# Nanobody substitutions at a helix-and-loop site on TRAF3-interacting protein 1

The site addressed here, on TRAF3-interacting protein 1 from Neoptera (possibly a single domain of the protein), mixes nonpolar side chains with charged groups and exposed backbone. A binder must cover the nonpolar surface without leaving the polar groups buried and unpaired. All structures and binding effects described below are computed, and none has been measured.

Target sequence: MTDEVRPEVIKKTQDLLGKYFKKPPLTEKLLRKPPFRFLHDIITAIIKETGFLKGLFTDEELNSDNIKDKEGKLAFLTKLIDVVKLISGANLTVRASKIVSGQEPTKTNELLQAIGKALDKK

Starting nanobody (VHH, 118 residues): QVQLQESGGGLVQAGGSLRLSCAASGYPLRIFDNGWYRQAPGKEREFVAAIRTGGSINYADSVKGRFTISRDNAKNTVYLQMNSLKPEDTAVYYCAALLLLYGLNLYWGQGTQVTVSS

This is the structural model for those sequences.
């Protein structure tokens, strides 16, 4: 049950988010199997560059050095997913546990796309 | 400080109905995006429904057509009308409120148990 990310999904994520920040680069390799640190860097960049999601995380949560264990990663991602579902209206099925384990990367890309769409409406 | 208190949960037979309430204190709910989530034992929390400050409404596919979210700003209360209940709807239901003013602040209620027997 390998979840391979289709090229059009990757391109859509790049198109929706890439205009809001330069770093981290949204490479095909990273979007095909997004590690937690990559996702954390994206969220931090979005907050710094656009103000979107400002206030959602504490300064401690925005420092990736403070989030090293599974439970910290799950807490961060769960809060993010909850908020994105609420503000975007997107029908997301992504789960924080699957993100942390590197599974279901298509669903992780859908989360990123929902963030991009929410930014467009800002 | 915003405080959210859910009520209206309980035990109901499959096919039955329940109406959940989420009463808020501290701030008017009309300035929030409001939502209902649920969590069954051993599962991750699941989005159920949202009603936003502009009045737009969204539902999870699993509840669409059976559940209705509404808000009464005069009573500072958000409701979830749950019809045609199924055993898989069994969960603790949580009210959530997301403040969009002054940055994003997410508030949760303590939850109310809904149990649907076959």
């Amino acid at each position: 049950m390998t979840d391979e990310v289709r090229p059009e999904v990757i391109k859509k994520t790049q198109d929706l988010l890439g205009k809001y920040f330069k770093k981290p680069p949204l490479t095909e390799k990273l979007l095909r199997k997004p590690p937690f640190r990559f996702l954390h860097d994206i969220i931090t960049a979005i907050i710094k560059e656009t103000g979107f999601l400002k206030g959602l995380f504490t300064d401690e949560e925005l420092n990736s050095d403070n989030i090293k264990d599974k439970e910290g990663k799950l807490a961060f991602l769960t809060k993010l997913i909850d908020v994105v579902k609420l503000i975007s209206g997107a029908n997301l099925t992504v789960r924080a546990s699957k993100i942390v384990s590197g599974q279901e990367p298509t669903k992780t890309n859908e989360l990123l796309q929902a963030i991009g769409k929410a930014l467009d409406k800002k | 400080q915003v405080q959210l208190q859910e009520s209206g949960g309980g035990l109901v037979q499959a096919g039955g109905s329940l109406r959940l309430s989420c009463a808020a204190s501290g701030y008017p709910l009309r300035i929030f995006d409001n939502g209902w989530y649920r969590q069954a034992p051993g599962k991750e929390r699941e989005f159920v429904a949202a009603i936003r400050t502009g009045g737009s409404i969204n539902y999870a596919d699993s509840v669409k057509g059976r559940f209705t979210i509404s808000r009464d700003n005069a009573k500072n209360t958000v409701y979830l009308q749950m019809n045609s209940l199924k055993p898989e709807d069994t969960a603790v239901y949580y009210c959530a409120a997301l403040l969009l003013l002054y940055g994003l602040n997410l508030y949760w209620g303590q939850g109310t148990q809904v149990t649907v027997s076959s």

Numbering runs sequentially along each chain and follows no antibody scheme. In the starting model, the nanobody's framework meets target Asp82, Lys85, Asn91 and Arg95 to Ser97. CDR1 and CDR2 lie near the end of a target helix at Leu86, while CDR3 reaches target Val83 and the loop from Leu53 to Leu56. Each candidate is made from, and compared with, the best design so far, called the parent sequence.

## 1. N34M/N58S

N34M/N58S is a better predicted binder than the starting design and becomes the parent sequence. In CDR1, Met34 only grazes target Leu86, as Asn34 did. In CDR2, the shorter Ser58 gives up most of the packing against target Gly89. Binder Arg52 gains a hydrogen bond to the backbone of target Ile87, which may account for the improvement, though neither substitution can be credited alone.

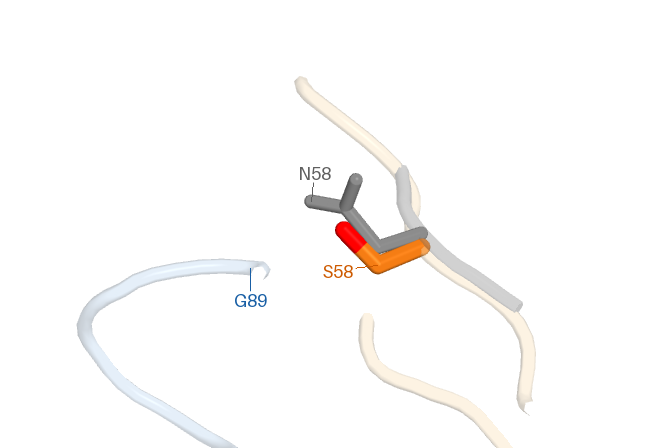
N58S near target Gly89, with the old side chain in gray, the new one in orange and the target in blue. In every panel, a dashed line is a polar contact in that particular model; the text goes by what most predictions agree on, which may be fewer bonds.

## 2. D33W/A50W

With D33W/A50W, the nanobody is expected to be a much weaker binder. In the parent sequence, Asp33 of CDR1 rests against target Leu86 and Ala50 of CDR2 brushes it. The candidate has no reliably modelled position on the target, possibly because two indole rings cannot fit around that leucine.

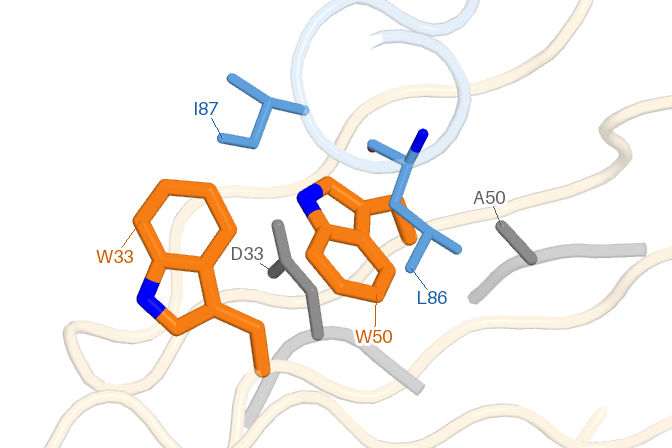
D33W and A50W with target Leu86 and Ile87.

## 3. G35D/L104S

G35D/L104S is a far poorer predicted binder, and its docking is uncertain. Gly35 of CDR1 lay at the edge of target Leu86, while Leu104 of CDR3 contacted target Leu53 and formed a backbone hydrogen bond with Lys54. Aspartate brings charge toward a nonpolar residue and serine removes nonpolar surface, so either could be costly.

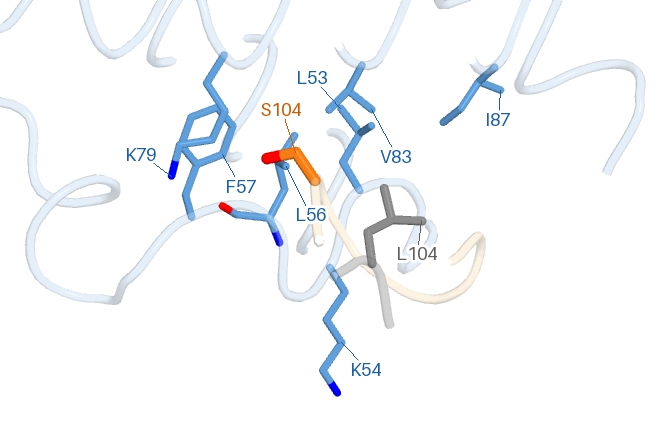
L104S laid onto the earlier pose, with target Leu53, Lys54, Leu56 and Val83.

## 4. D33L/L106Q

Much weaker binding is expected for D33L/L106Q, which yields no dependable complex. Leucine might seem a natural replacement for Asp33 beside target Leu86, but the candidate also puts a polar amide where CDR3 Leu106 covered target Val83. The two effects cannot be separated.

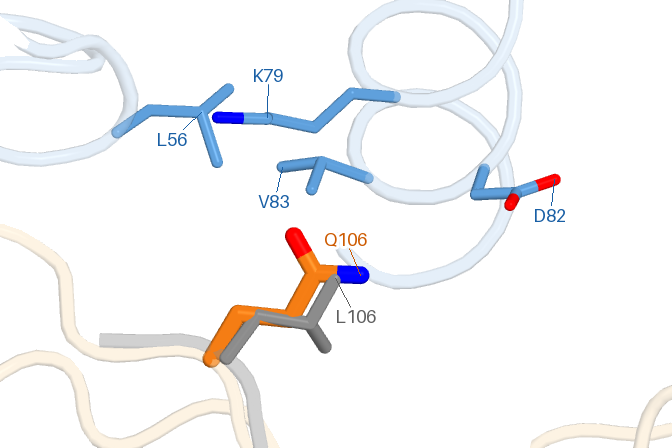
L106Q with target Leu56, Lys79, Asp82 and Val83.

## 5. G35I/L106F

G35I/L106F also makes a far poorer predicted binder, with no trustworthy placement. Both new side chains are nonpolar, like target Leu86 near binder position 35 and target Val83 beneath position 106. Both are larger than those they replace, suggesting a problem of fit.

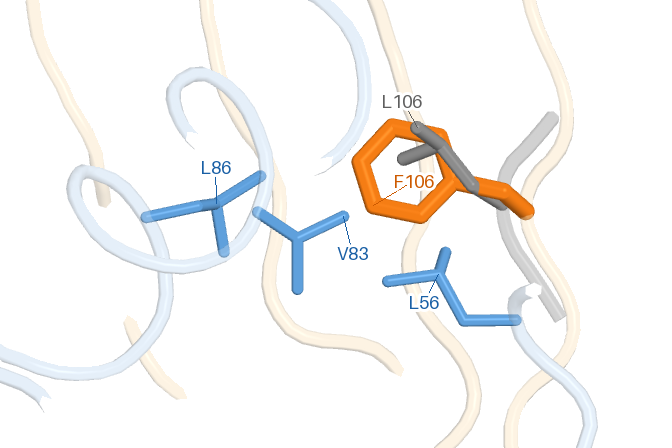
L106F laid onto the earlier pose, with target Leu56, Val83 and Leu86.

## 6. L29S/N105R

L29S/N105R is expected to be a stronger binder, and both substitutions are carried forward. Neither position 29 in CDR1 nor 105 in CDR3 holds a steady target contact before or after, and binder Leu98 loses its contact with target Ile87. The contacts do not explain the gain.

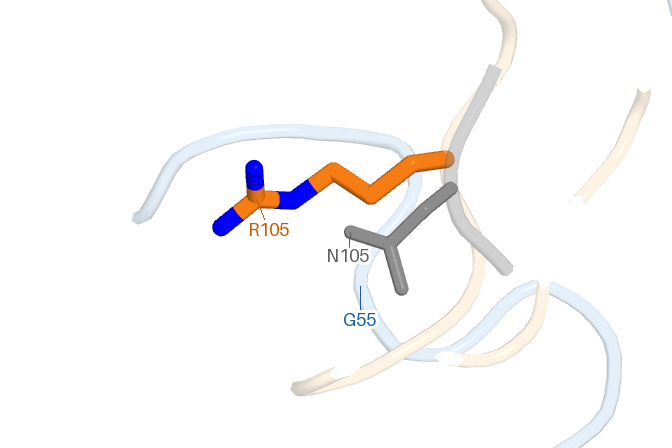
N105R near target Gly55.

## 7. R52L/L98F

Predicted binding falls sharply with R52L/L98F, and the model cannot place the candidate with confidence. Arg52 of CDR2 donated hydrogen bonds to the backbone of target Leu86 and Ile87, which a leucine side chain cannot do. In CDR3, phenylalanine may also be too bulky where Leu98 met target Val83.

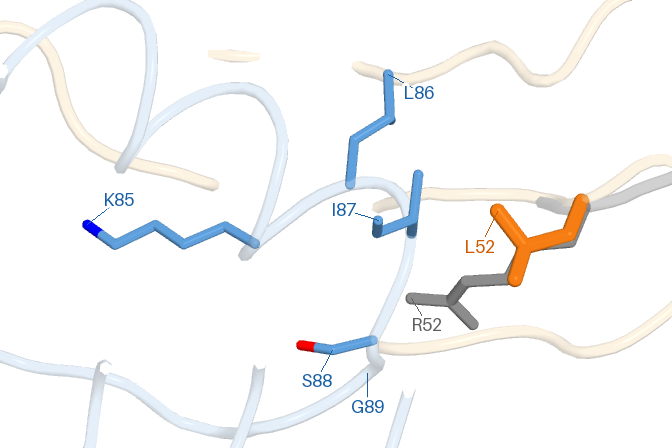
R52L laid onto the earlier pose, with target Lys85 through Gly89.

## 8. G35L/L106F

G35L/L106F is expected to be a much weaker binder than the parent sequence. Leu35 now presses on target Leu86, while Phe106 leaves target Val83 for Gly55 and Leu56 and forms a backbone hydrogen bond with Lys54. The whole nanobody shifts. It gains contacts with target Ala75, Leu86 and Ile87, but framework Tyr37 loses both its hydrogen bond and its packing with target Asp82, and framework Glu44 no longer lies against target Arg95. The new contacts apparently do not repay that disruption.

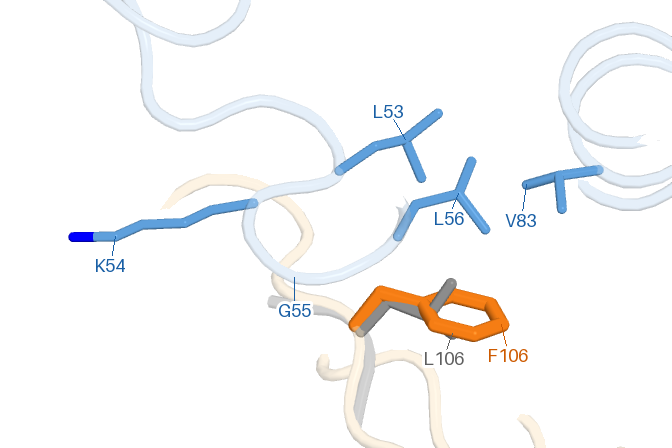
L106F with target Leu53 through Leu56 and Val83, the old binder laid onto the new pose.

## 9. D33T/R52I

D33T/R52I is a poorer predicted binder. Thr33 keeps the contact with target Leu86, and binder Leu98 regains target Ile87. Ile52, however, only skims those two residues, and the loss of arginine's hydrogen bonds to their backbone is the likeliest cost.

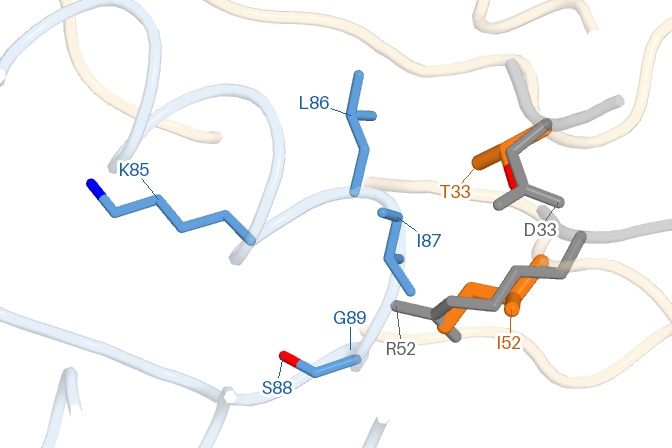
R52I and D33T with target Lys85 through Gly89.

## 10. R52Q/L98P

A weaker binder is expected from R52Q/L98P. Gln52 retains the hydrogen bond to target Ile87 but loses the one to Leu86, along with the packing on Ile87. Pro98 trades target Val83 for Leu86 and Ile87, and binder Glu44 loses its packing on target Arg95. A neutral donor at position 52 is not sufficient in this pairing.

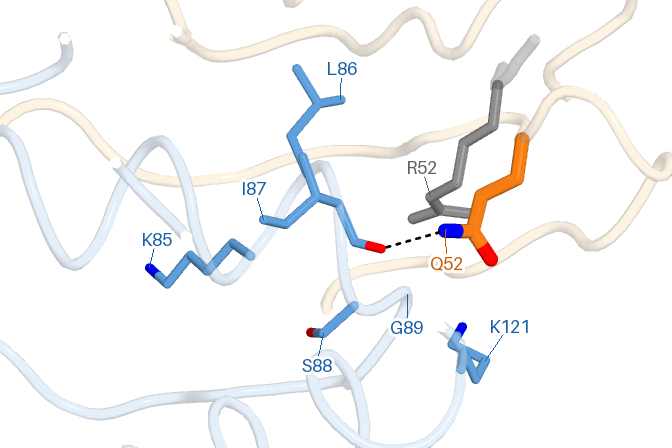
R52Q with target Lys85 through Gly89 and Lys121.

## 11. R52Y/L98I

R52Y/L98I is a far poorer predicted binder whose orientation remains unresolved. Tyrosine's hydroxyl sits on a rigid ring and may miss the target backbone that Arg52 reached. Isoleucine moves the branch point of the side chain that contacted target Val83, which could also disturb packing.

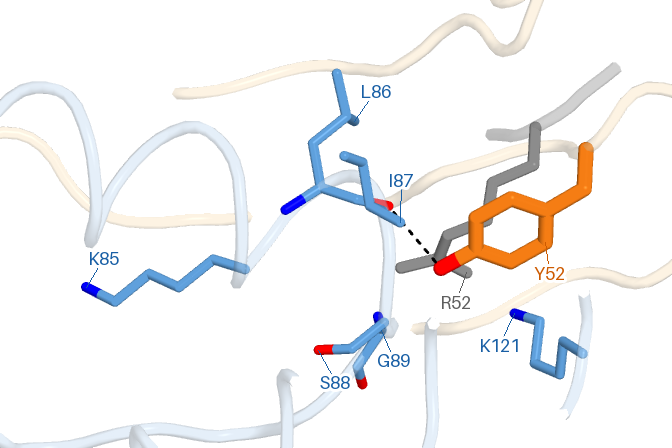
R52Y with target Lys85 through Gly89 and Lys121.

## 12. D33M/R52W

The D33M/R52W candidate is expected to bind much more weakly, and no reliable arrangement emerges. It removes a negative charge beside target Leu86 and replaces the flexible, positive donor at Leu86 and Ile87 with a bulky ring. Added nonpolar surface does not appear to compensate.

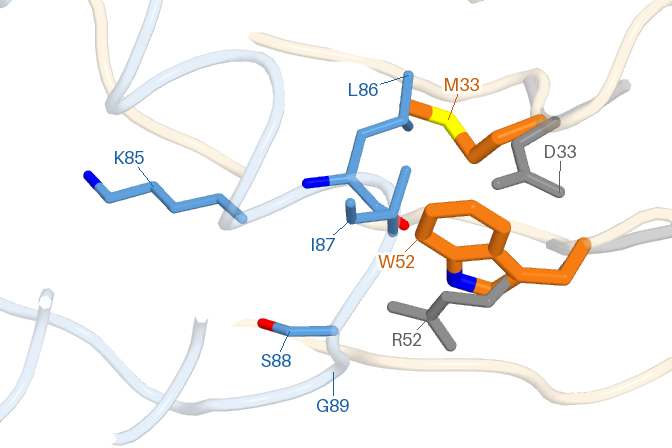
R52W and D33M laid onto the earlier pose, with target Lys85 through Gly89.

## 13. T53R/G54D

T53R/G54D gives a better predicted binder and becomes the parent sequence. These CDR2 positions make no lasting target contact in either form. An influence on the loop that presents binder Arg52 is conceivable, but the contacts supply no explanation.

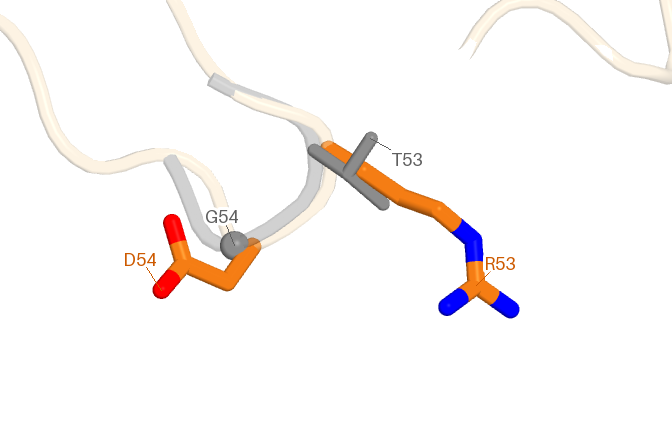
T53R and G54D, with no target residue close enough to be drawn.

## 14. R52L/L104P

With R52L/L104P, the design is expected to be a far weaker binder. Leu52 still contacts target Ile87 but forfeits the hydrogen bonds that Arg52 makes in this parent sequence to Leu86, Ile87 and Ser88. Pro104, which has no backbone NH, moves from target Leu53 to Gly55 and Leu56, and the backbone pairing with Lys54 and Leu56 disappears. Binder Leu98 picks up target Leu86, probably small compensation for two lost polar anchors.

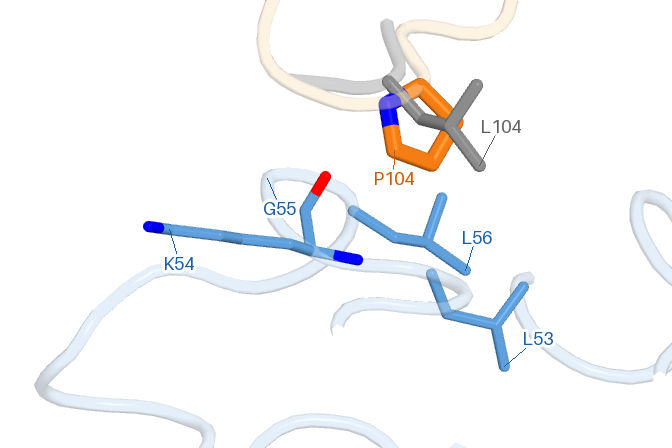
L104P with target Leu53 through Leu56.

## 15. L98G/R105P

L98G/R105P is a much poorer predicted binder, without a well-defined complex. Glycine removes the side chain that covered target Val83. Arg105 had only a glancing contact with target Gly55, but proline there could distort CDR3 next to its backbone pairing with the target.

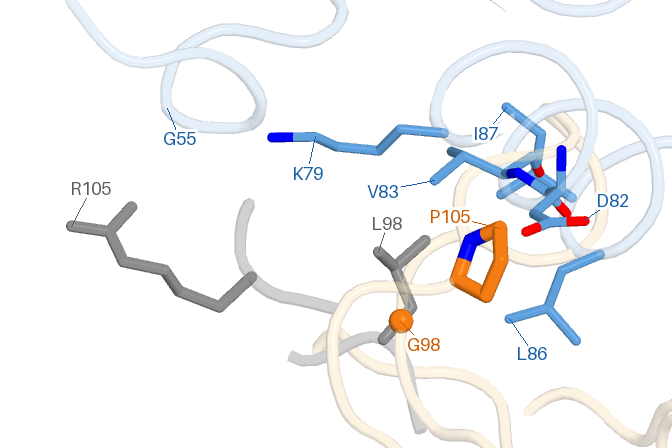
L98G and R105P laid onto the earlier pose, with target Gly55, Val83, Leu86 and Ile87.

## 16. D33Y/R52N

Expected binding is far weaker for D33Y/R52N. Tyr33 extends the contact at target Leu86 to include Ile87, but Asn52 makes no steady contact, presumably because it is too short. The added aromatic packing does not seem to replace three hydrogen-bond partners.

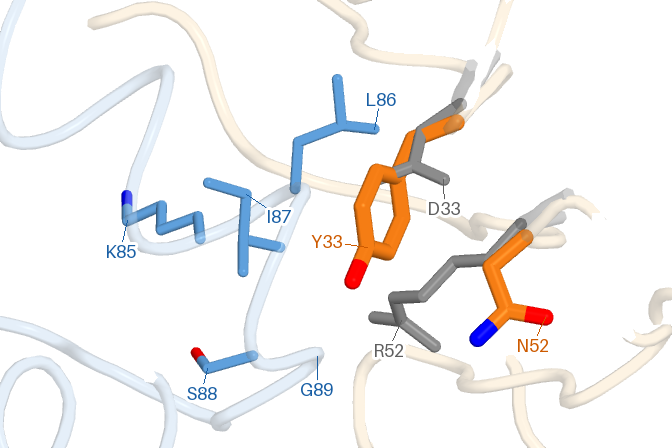
R52N and D33Y with target Lys85 through Gly89.

## 17. R52K/L104W

R52K/L104W is expected to be a stronger binder and replaces the parent sequence. Lys52 loses the bonds to target Leu86 and Ser88 but keeps a positive charge, a hydrogen bond to the Ile87 backbone and packing on that residue. Trp104 preserves the backbone pairing with target Lys54 and Leu56. Where leucine packed only against Leu53, it contacts target Phe52, Leu53, Lys54, Leu56, Val83 and Ile87.

Binder Tyr37 and Leu98 also gain contact with target Leu86, and binder Asp61 with target Asn91. The indole bridging loop and helix is a plausible source of the improvement, although it is not tested alone.

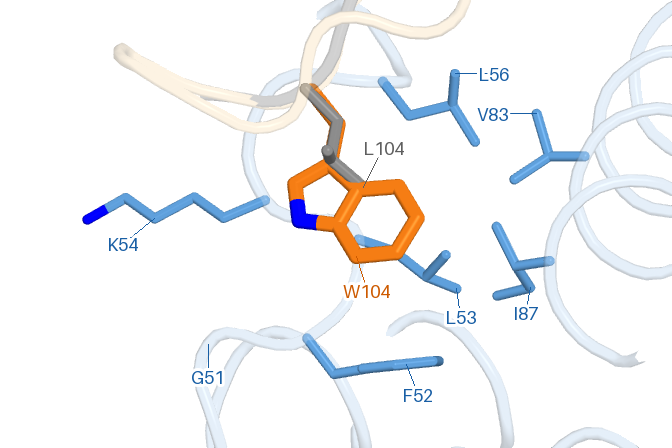
L104W with target Phe52, Leu53, Lys54, Leu56, Val83 and Ile87.

## 18. A50I/L106Y

A50I/L106Y is a far poorer predicted binder, and its position on the target is uncertain. Ala50 now sits against target Leu86 and Leu106 against Val83. Enlarging either may crowd the helix, in keeping with the earlier enlargements at these positions.

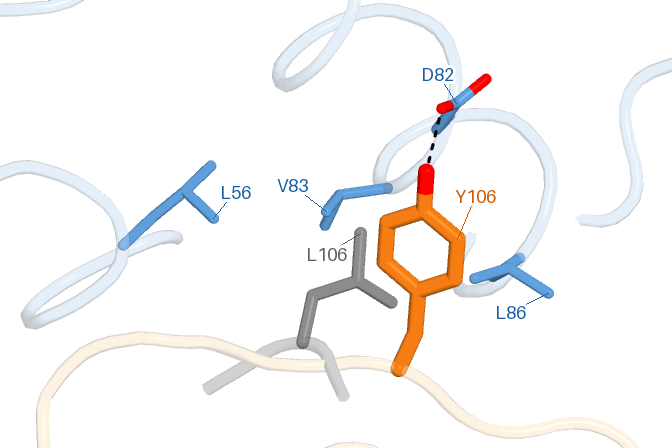
L106Y with target Leu56, Asp82, Val83 and Leu86.

## 19. S58F/L98H

For S58F/L98H, a much weaker binder is expected, again with no dependable docking. Phenylalanine adds bulk where Ser58 just reached target Gly89. Histidine places a polar ring where Leu98 covered target Val83 and Leu86, a likely mismatch.

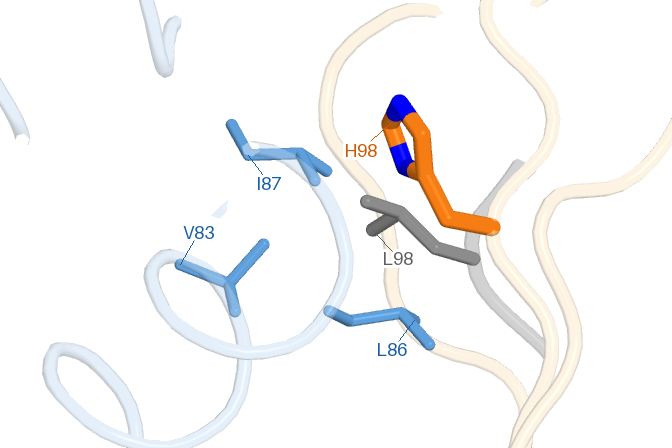
L98H with target Val83, Leu86 and Ile87.

## What the predictions favor

Candidate 17 is the best design overall, carrying L29S/N34M/R52K/T53R/G54D/N58S/L104W/N105R. It is a far better predicted binder than the starting nanobody, and its interface is modelled with confidence.

Final sequence: QVQLQESGGGLVQAGGSLRLSCAASGYPSRIFDMGWYRQAPGKEREFVAAIKRDGSISYADSVKGRFTISRDNAKNTVYLQMNSLKPEDTAVYYCAALLLLYGWRLYWGQGTQVTVSS

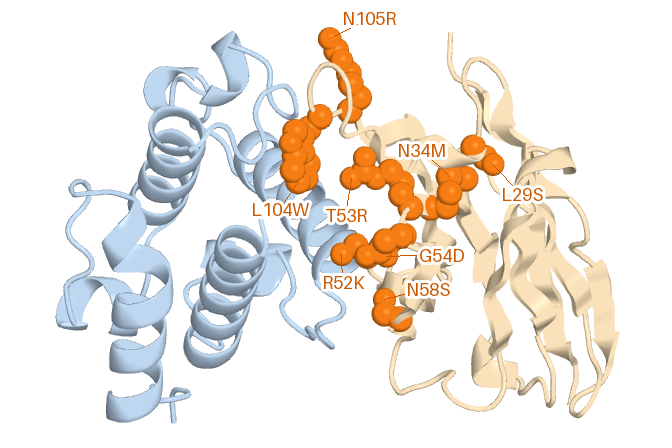
The final complex, with the target in pale blue, the binder in pale orange and the side chains that differ from the start as orange spheres.

The predictions favor a large nonpolar side chain at binder position 104, ideally tryptophan among those tried, spanning the target's Phe52 to Leu56 loop and helical Val83 and Ile87 while preserving the backbone pairing. At position 52 they favor a long, positive donor, lysine or arginine, directed at the backbone around target Ile87. Leucines at 98 and 106 suit target Val83, while Asp33, Gly35 and Ala50 are best left in place around target Leu86.

The framework contacts also merit keeping. Binder Tyr37, Arg45 and Trp108 engage target Asp82, with Arg45 forming a salt bridge. Binder Glu44 pairs with target Arg95 and Ser97, binder Phe47 packs against target Lys85, and binder Asp61 hydrogen-bonds to target Asn91.

Because every substitution is tested in a pair, these preferences remain inferences. The predictions argue against added bulk at 35, 50 and 106, neutral residues at 52, replacing Leu98, and proline in the stretch of CDR3 that contacts the target.